# Substitutions in a minibinder against a tryptophan repeat gene family protein

The target was a tryptophan repeat gene family protein, or possibly one domain of it. Its site was largely helical, combining tyrosine rings with acidic side chains.

Target sequence: MNIGYEKPMTENFIRKNQDEVDWNYISKYQKFSEDFIREFKNKVDWIYISAYQNLSEKFIREFQDKVDWYNISAYQNLSEKFIREFQDKVDWDNISIYQKLSEDFIREFQDNVDWDYISEHQTLSEVFIREFQDKLYNGIH

Starting 66-residue binder: VPPPPTEPARELKRTLHRAAREGDDVAQPFLAYVSDPDNDHVLRRMPDDEARRLVAALEEKAARRR

Binder helix 1 faced an acidic stretch running from target Asp91 to Glu120. Helices 2 and 3 and the loop between them met target Lys28, Tyr52, Asp68, Asn71 and Tyr75, while the N-terminal loop lay against target Ile47 and Tyr70.

All structures and effects reported here were predicted computationally, not measured. Each candidate carried substitutions in the binder and was compared with the running best, initially the starting design.

## Arg10His/Ser35Phe

Arg10His/Ser35Phe ranked far lower, with no reliable binding pose. In helix 1, Arg10 had packed against target Tyr70 and formed a salt bridge with Asp91, which a shorter, mostly neutral histidine would struggle to replace. Ser35, in helix 2, had made a backbone hydrogen bond to target Tyr75.

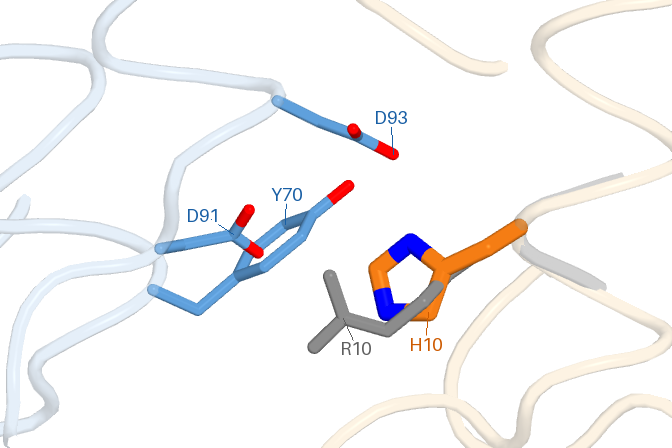
Arg10His overlaid on the earlier pose near target Tyr70, Asp91 and Asp93, with the old side chain gray, the new one orange and target residues blue. Dashes in these pictures mark polar contacts in a single prediction; the text counts only contacts that most of the models share.

## Arg14Lys/Leu43Ile

The Arg14Lys/Leu43Ile candidate ranked about level. Lysine preserved the helix 1 charge, the salt bridge to target Asp114 and the packing against Tyr117, but lost the bridge to Asp93. In helix 3, Ile43 only grazed target Tyr70, as leucine had.

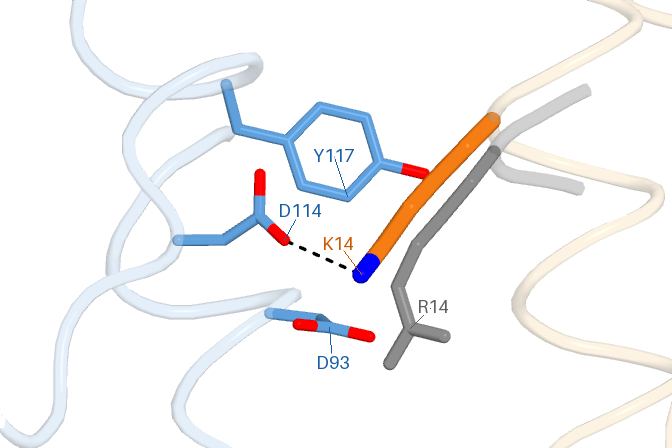
Arg14Lys with target Asp93, Asp114 and Tyr117.

## Pro5Ala/Arg21Ala

With Pro5Ala/Arg21Ala, the design ranked much lower and could not be placed confidently. Pro5, in the N-terminal loop, had rested against target Tyr70, and Arg21 in helix 1 had paired with target Glu120. Losing either the rigid ring or the charge could have been responsible.

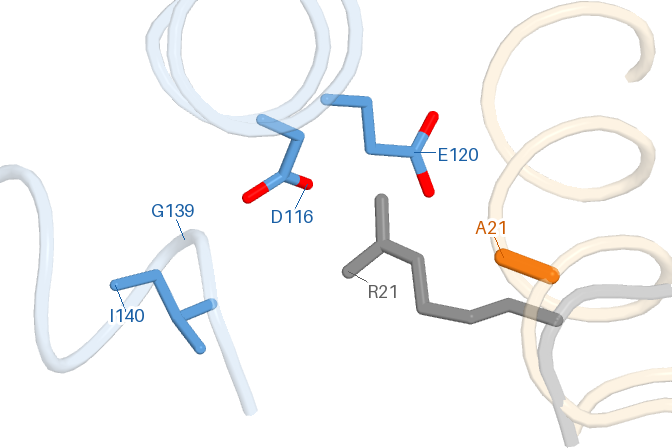
Arg21Ala near target Asp116 and Glu120.

## Ser35Phe/Asp38Glu

Ser35Phe/Asp38Glu left the ranking essentially unchanged. Phe35 kept the backbone bond to target Tyr75 and added packing against Tyr75 and Tyr98. In the loop, Glu38 retained the salt bridge to target Lys28 but lost aspartate's packing there and its hydrogen bonds to Tyr52. Gains and losses may have cancelled. Phenylalanine's acceptance here suggested that Arg10His had caused the first candidate's drop.

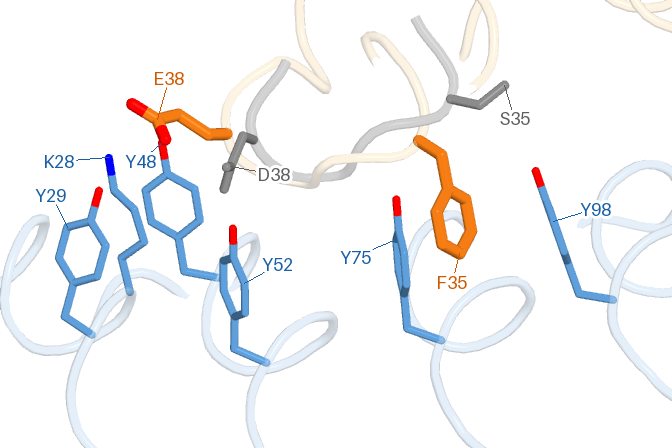
Ser35Phe and Asp38Glu with target Lys28, Tyr52, Tyr75 and Tyr98.

## Asp40Ala/Arg44Glu

Asp40Ala/Arg44Glu ranked far lower, leaving the pose uncertain. In helix 3, Asp40 had made only marginal contact, whereas Arg44 had packed against target Ile47, hydrogen-bonded to Asn71 and paired with Asp68. Placing a negative charge beside that aspartate was the likelier problem.

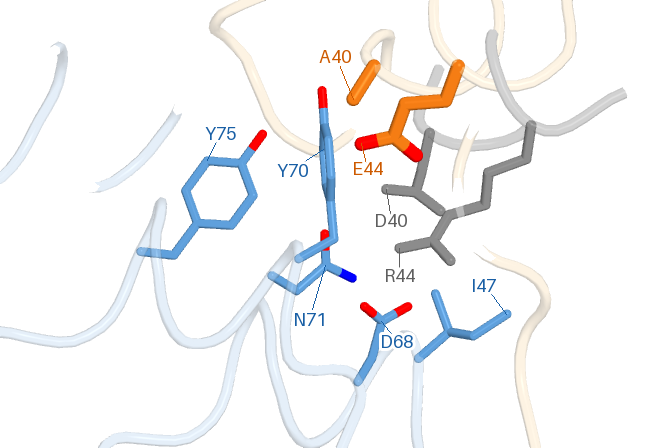
Asp40Ala and Arg44Glu near target Ile47, Asp68 and Asn71.

## Pro5Glu/Pro37Gly

A much lower rank followed Pro5Glu/Pro37Gly, and no dependable pose emerged. Pro5 had lain against target Tyr70, and Pro37 against target Tyr52 and Tyr75. Proline stiffens loops and stacks well on aromatic rings, so both shape and packing may have suffered.

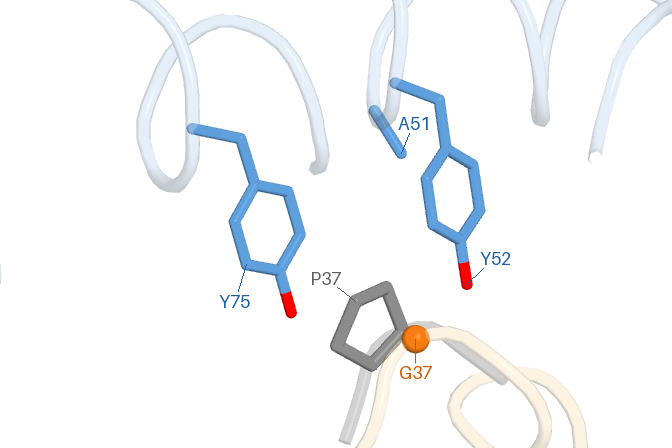
Pro37Gly overlaid on the earlier pose near target Ala51, Tyr52 and Tyr75.

## Arg10Phe/His17Phe

Arg10Phe/His17Phe also ranked far lower, without a confident placement. Phenylalanine could not reproduce the salt bridge from Arg10 to target Asp91. His17, further along helix 1, had packed against target Tyr117, and a wholly nonpolar ring may have suited its acidic surroundings less well.

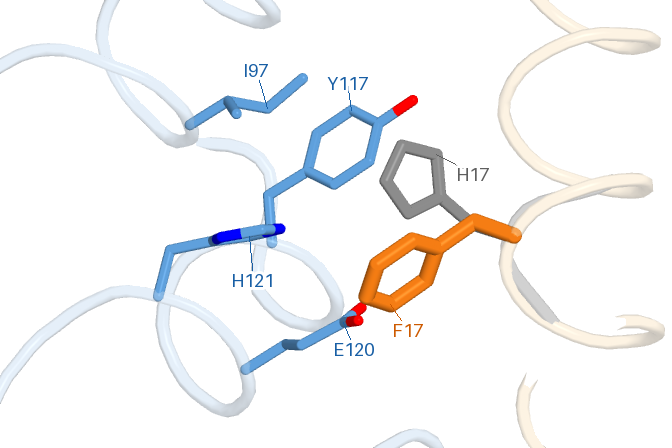
His17Phe overlaid on the earlier pose near target Tyr117, Glu120 and His121.

## Pro4Ala/Arg44Trp

The Pro4Ala/Arg44Trp candidate ranked much lower and had no trustworthy pose. Pro4 had packed against target Tyr70, but that contact had already vanished in two level-ranking candidates. This pointed toward bulky, neutral Trp44, which could not pair with target Asp68.

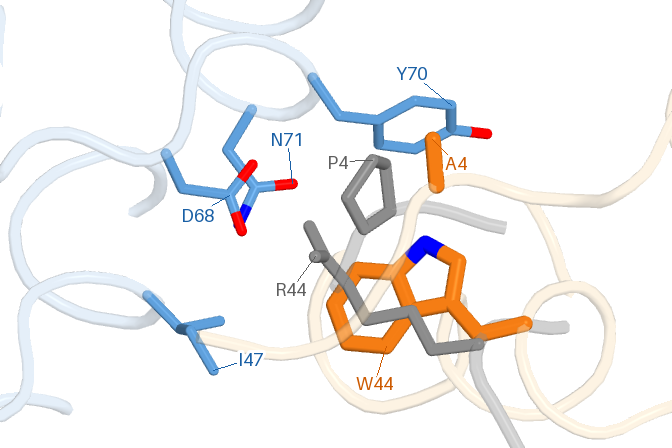
Pro4Ala and Arg44Trp near target Ile47, Asp68, Tyr70 and Asn71.

## Pro2Leu/Ser35Thr

Pro2Leu/Ser35Thr made little difference to the rank. Near the N-terminus, Leu2 only brushed target Ile47, where proline had packed, and Thr35 kept the backbone bond to target Tyr75. Binder Lys13 gained hydrogen bonds to target Tyr70 and Asn94, perhaps offsetting lost packing.

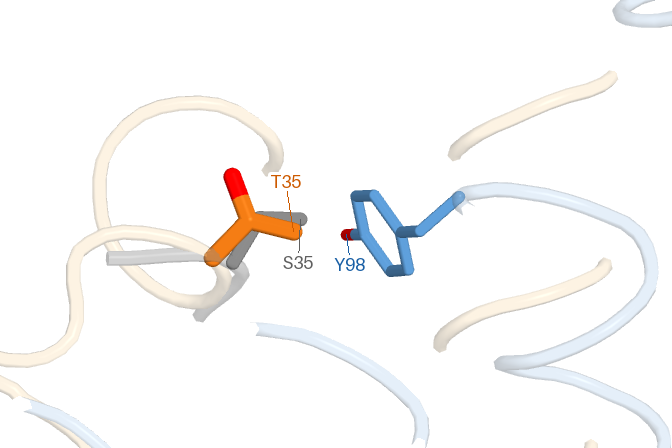
Ser35Thr near target Tyr98.

## Val1Ile/Lys13Leu

Val1Ile/Lys13Leu ranked far lower, with the pose unresolved. Val1 had only skimmed target Ile47, and Lys13 in helix 1 had lightly touched target Tyr70, Asn94, Ile97, Tyr98 and Tyr117. These faint contacts did not explain the drop, although losing a positive charge near an acidic surface might have mattered.

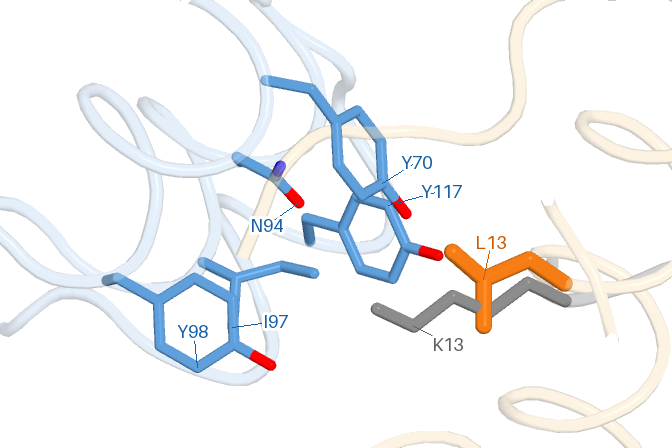
Lys13Leu overlaid on the earlier pose near target Tyr70, Asn94, Ile97, Tyr98 and Tyr117.

## Val1Leu/Pro37Ala

With Val1Leu/Pro37Ala, the rank held roughly steady. Leu1 packed against target Ile47 more fully than valine had. Ala37 maintained the packing against target Tyr52 and Tyr75 and added a backbone bond to Tyr75, suggesting that a small nonpolar side chain sufficed there.

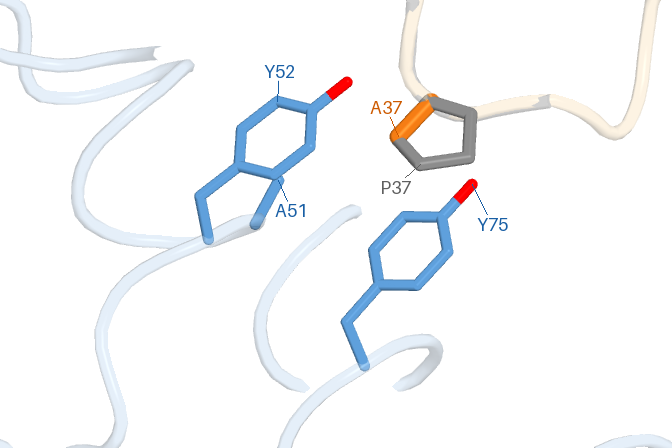
Pro37Ala with target Ala51, Tyr52 and Tyr75.

## Arg14Phe/Arg18Lys

Arg14Phe/Arg18Lys ranked much lower and yielded no reliable pose. In helix 1, Arg14 had bridged target Asp93 and Asp114, and Arg18 had paired with target Asp116. Since lysine had been tolerated at position 14, removing the charge there was a plausible cause, though Lys18 could have contributed.

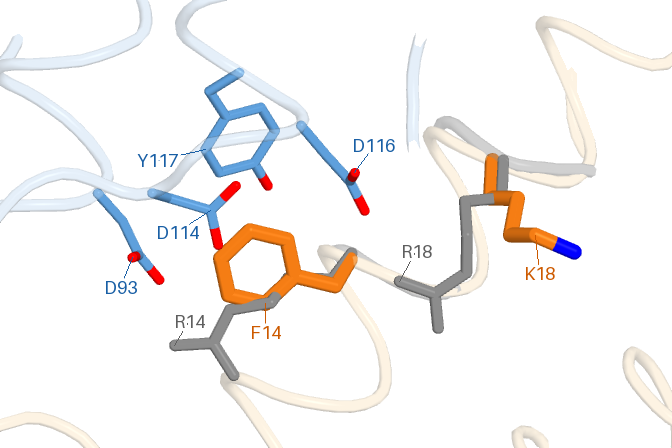
Arg14Phe and Arg18Lys overlaid on the earlier pose near target Asp93, Asp114, Asp116 and Tyr117.

## Pro2Leu/Asp40Gln

Pro2Leu/Asp40Gln ranked far higher and became the running best. Leu2 again only grazed target Ile47 and Asp68. Gln40 hydrogen-bonded to target Asn71, which aspartate had scarcely reached, while shedding a negative charge near an acidic target. Pro2Leu had appeared in a level-ranking pair, so glutamine was the likelier contributor, though it was not tested alone.

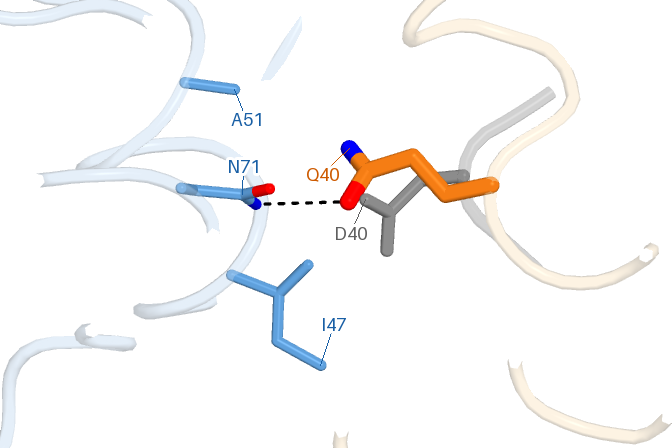
Asp40Gln with target Ile47, Ala51 and Asn71.

## Pro5Tyr/Lys13Met

Against the new running best, Pro5Tyr/Lys13Met ranked far lower. Tyr5 kept proline's packing against target Tyr70, and Met13 packed there too, replacing lysine's light contacts. However, binder Arg14 lost target Asp114 and Tyr117, and binder Arg18 lost target Asp116. New contacts elsewhere, including with target Tyr48, apparently did not compensate for loosening helix 1.

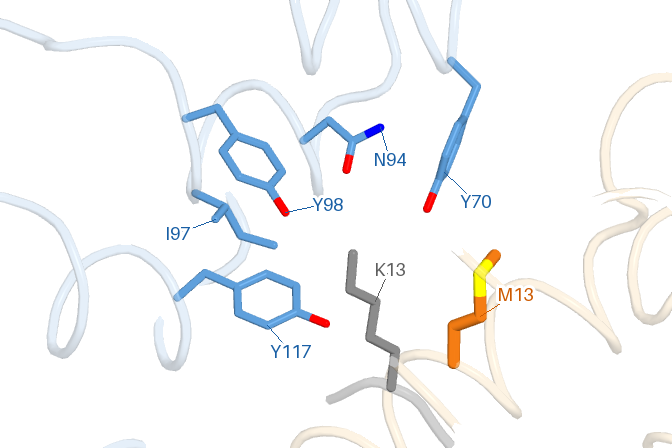
Lys13Met near target Tyr70, Asn94, Ile97, Tyr98 and Tyr117.

## Gln40Glu/Arg44Trp

Gln40Glu/Arg44Trp ranked much lower, and confidence in the pose was lost. Both original residues had hydrogen-bonded to target Asn71, and Arg44 had also paired with target Asp68. Restoring one negative charge while removing a positive one probably disfavored this part of the site.

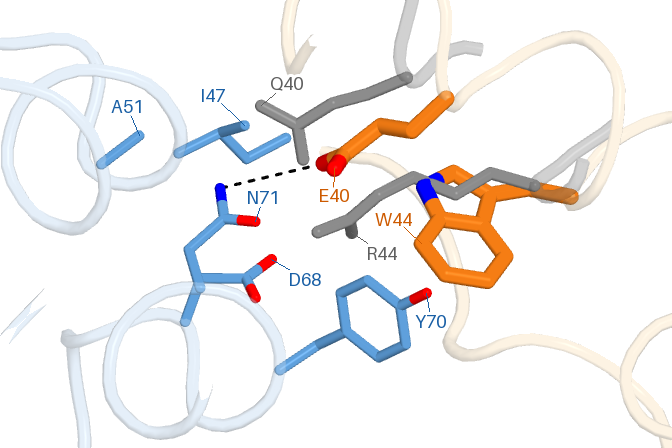
Gln40Glu and Arg44Trp near target Asp68, Tyr70 and Asn71.

## Arg45Asn/Glu59Arg

No appreciable change in rank accompanied Arg45Asn/Glu59Arg. Neither position 45 in helix 3 nor position 59 in helix 4 touched the target consistently, before or after substitution.

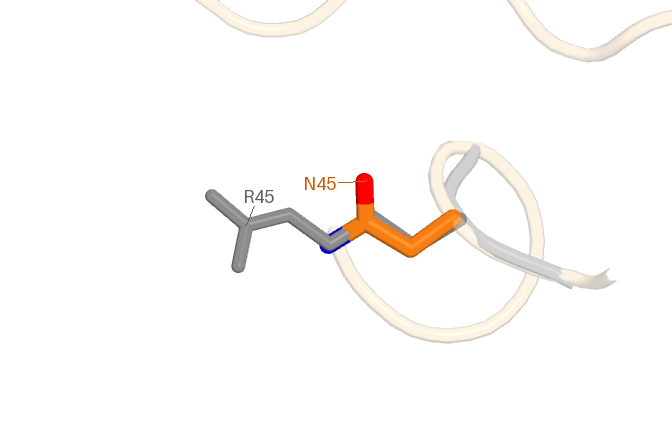
Arg45Asn, with no target residue close enough to draw.

## Ser35Thr/Leu43Tyr

Ser35Thr/Leu43Tyr ranked higher and became the running best. Thr35 made the backbone bond to target Tyr75, which serine only brushed in the preceding best. Tyr43 lightly reached target Tyr70, where leucine had lacked steady contact. Binder Arg10 gained a salt bridge to target Asp93, and binder Arg14 a backbone bond to target Tyr117, although hydrogen bonds from binder Asp38 and Arg44 were lost. The pair may have seated helix 1 better, but neither substitution could be credited alone.

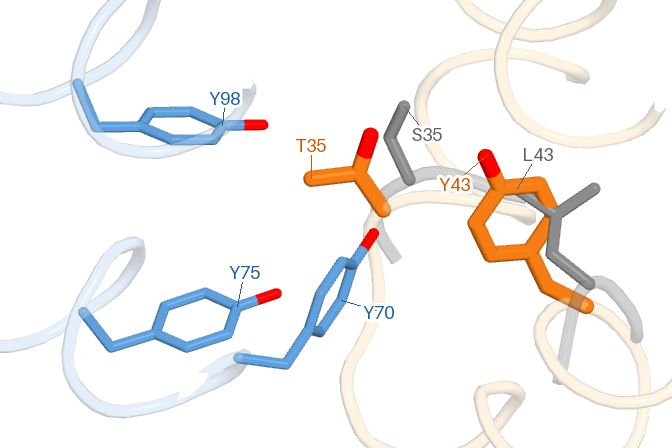
Ser35Thr and Leu43Tyr with target Tyr70, Tyr75 and Tyr98.

## Leu2Arg/Asp38Met

The Leu2Arg/Asp38Met candidate ranked far lower. Arg2 packed against target Ile47, as leucine did in the running best. Met38 packed against target Lys28 and Tyr29 but gave up the salt bridge to Lys28 and the hydrogen bond to Tyr52. Given glutamate's earlier acceptance, the missing negative charge was a likely cause.

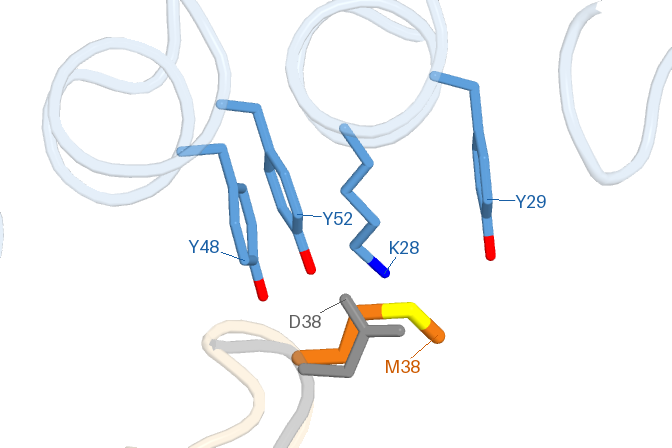
Asp38Met near target Lys28, Tyr29, Tyr48 and Tyr52.

## The final design and the target's preferences

The best design carried Pro2Leu/Ser35Thr/Asp40Gln/Leu43Tyr. It ranked far higher than the start and had a confidently predicted interface.

Final sequence: VLPPPTEPARELKRTLHRAAREGDDVAQPFLAYVTDPDNQHVYRRMPDDEARRLVAALEEKAARRR

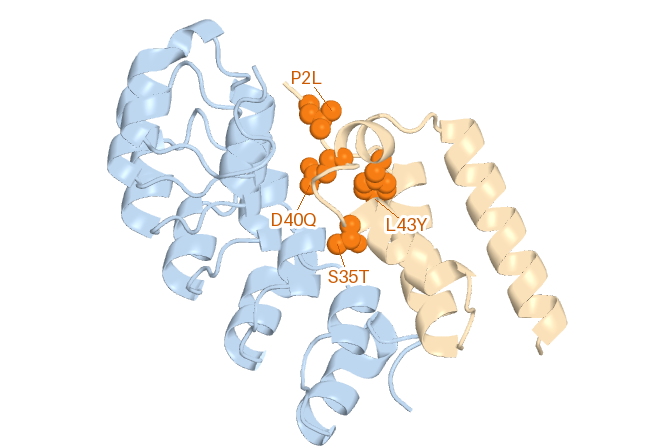
The final complex, with the target pale blue, the binder pale orange and side chains differing from the start shown as orange spheres.

The predictions favored a positively charged helix 1, with binder Arg10, Arg14, Arg18 and Arg21 meeting target Asp91, Asp93, Asp114, Asp116 and Glu120. Lysine was acceptable at position 14, and the better designs retained Lys13 and His17. Elsewhere, they favored binder Arg44 opposite target Asp68, an acidic residue at binder position 38 opposite target Lys28, and neutral Gln40 reaching target Asn71.

Against the target's tyrosines, the preferred binder residues were proline at position 5, proline or alanine at 37, and Thr35 together with Tyr43. Because substitutions came in pairs, these individual preferences remained inferences. The changes to avoid, by prediction, were trading interface charges for hydrophobic bulk, placing acids at binder positions 40 or 44, and replacing Pro5.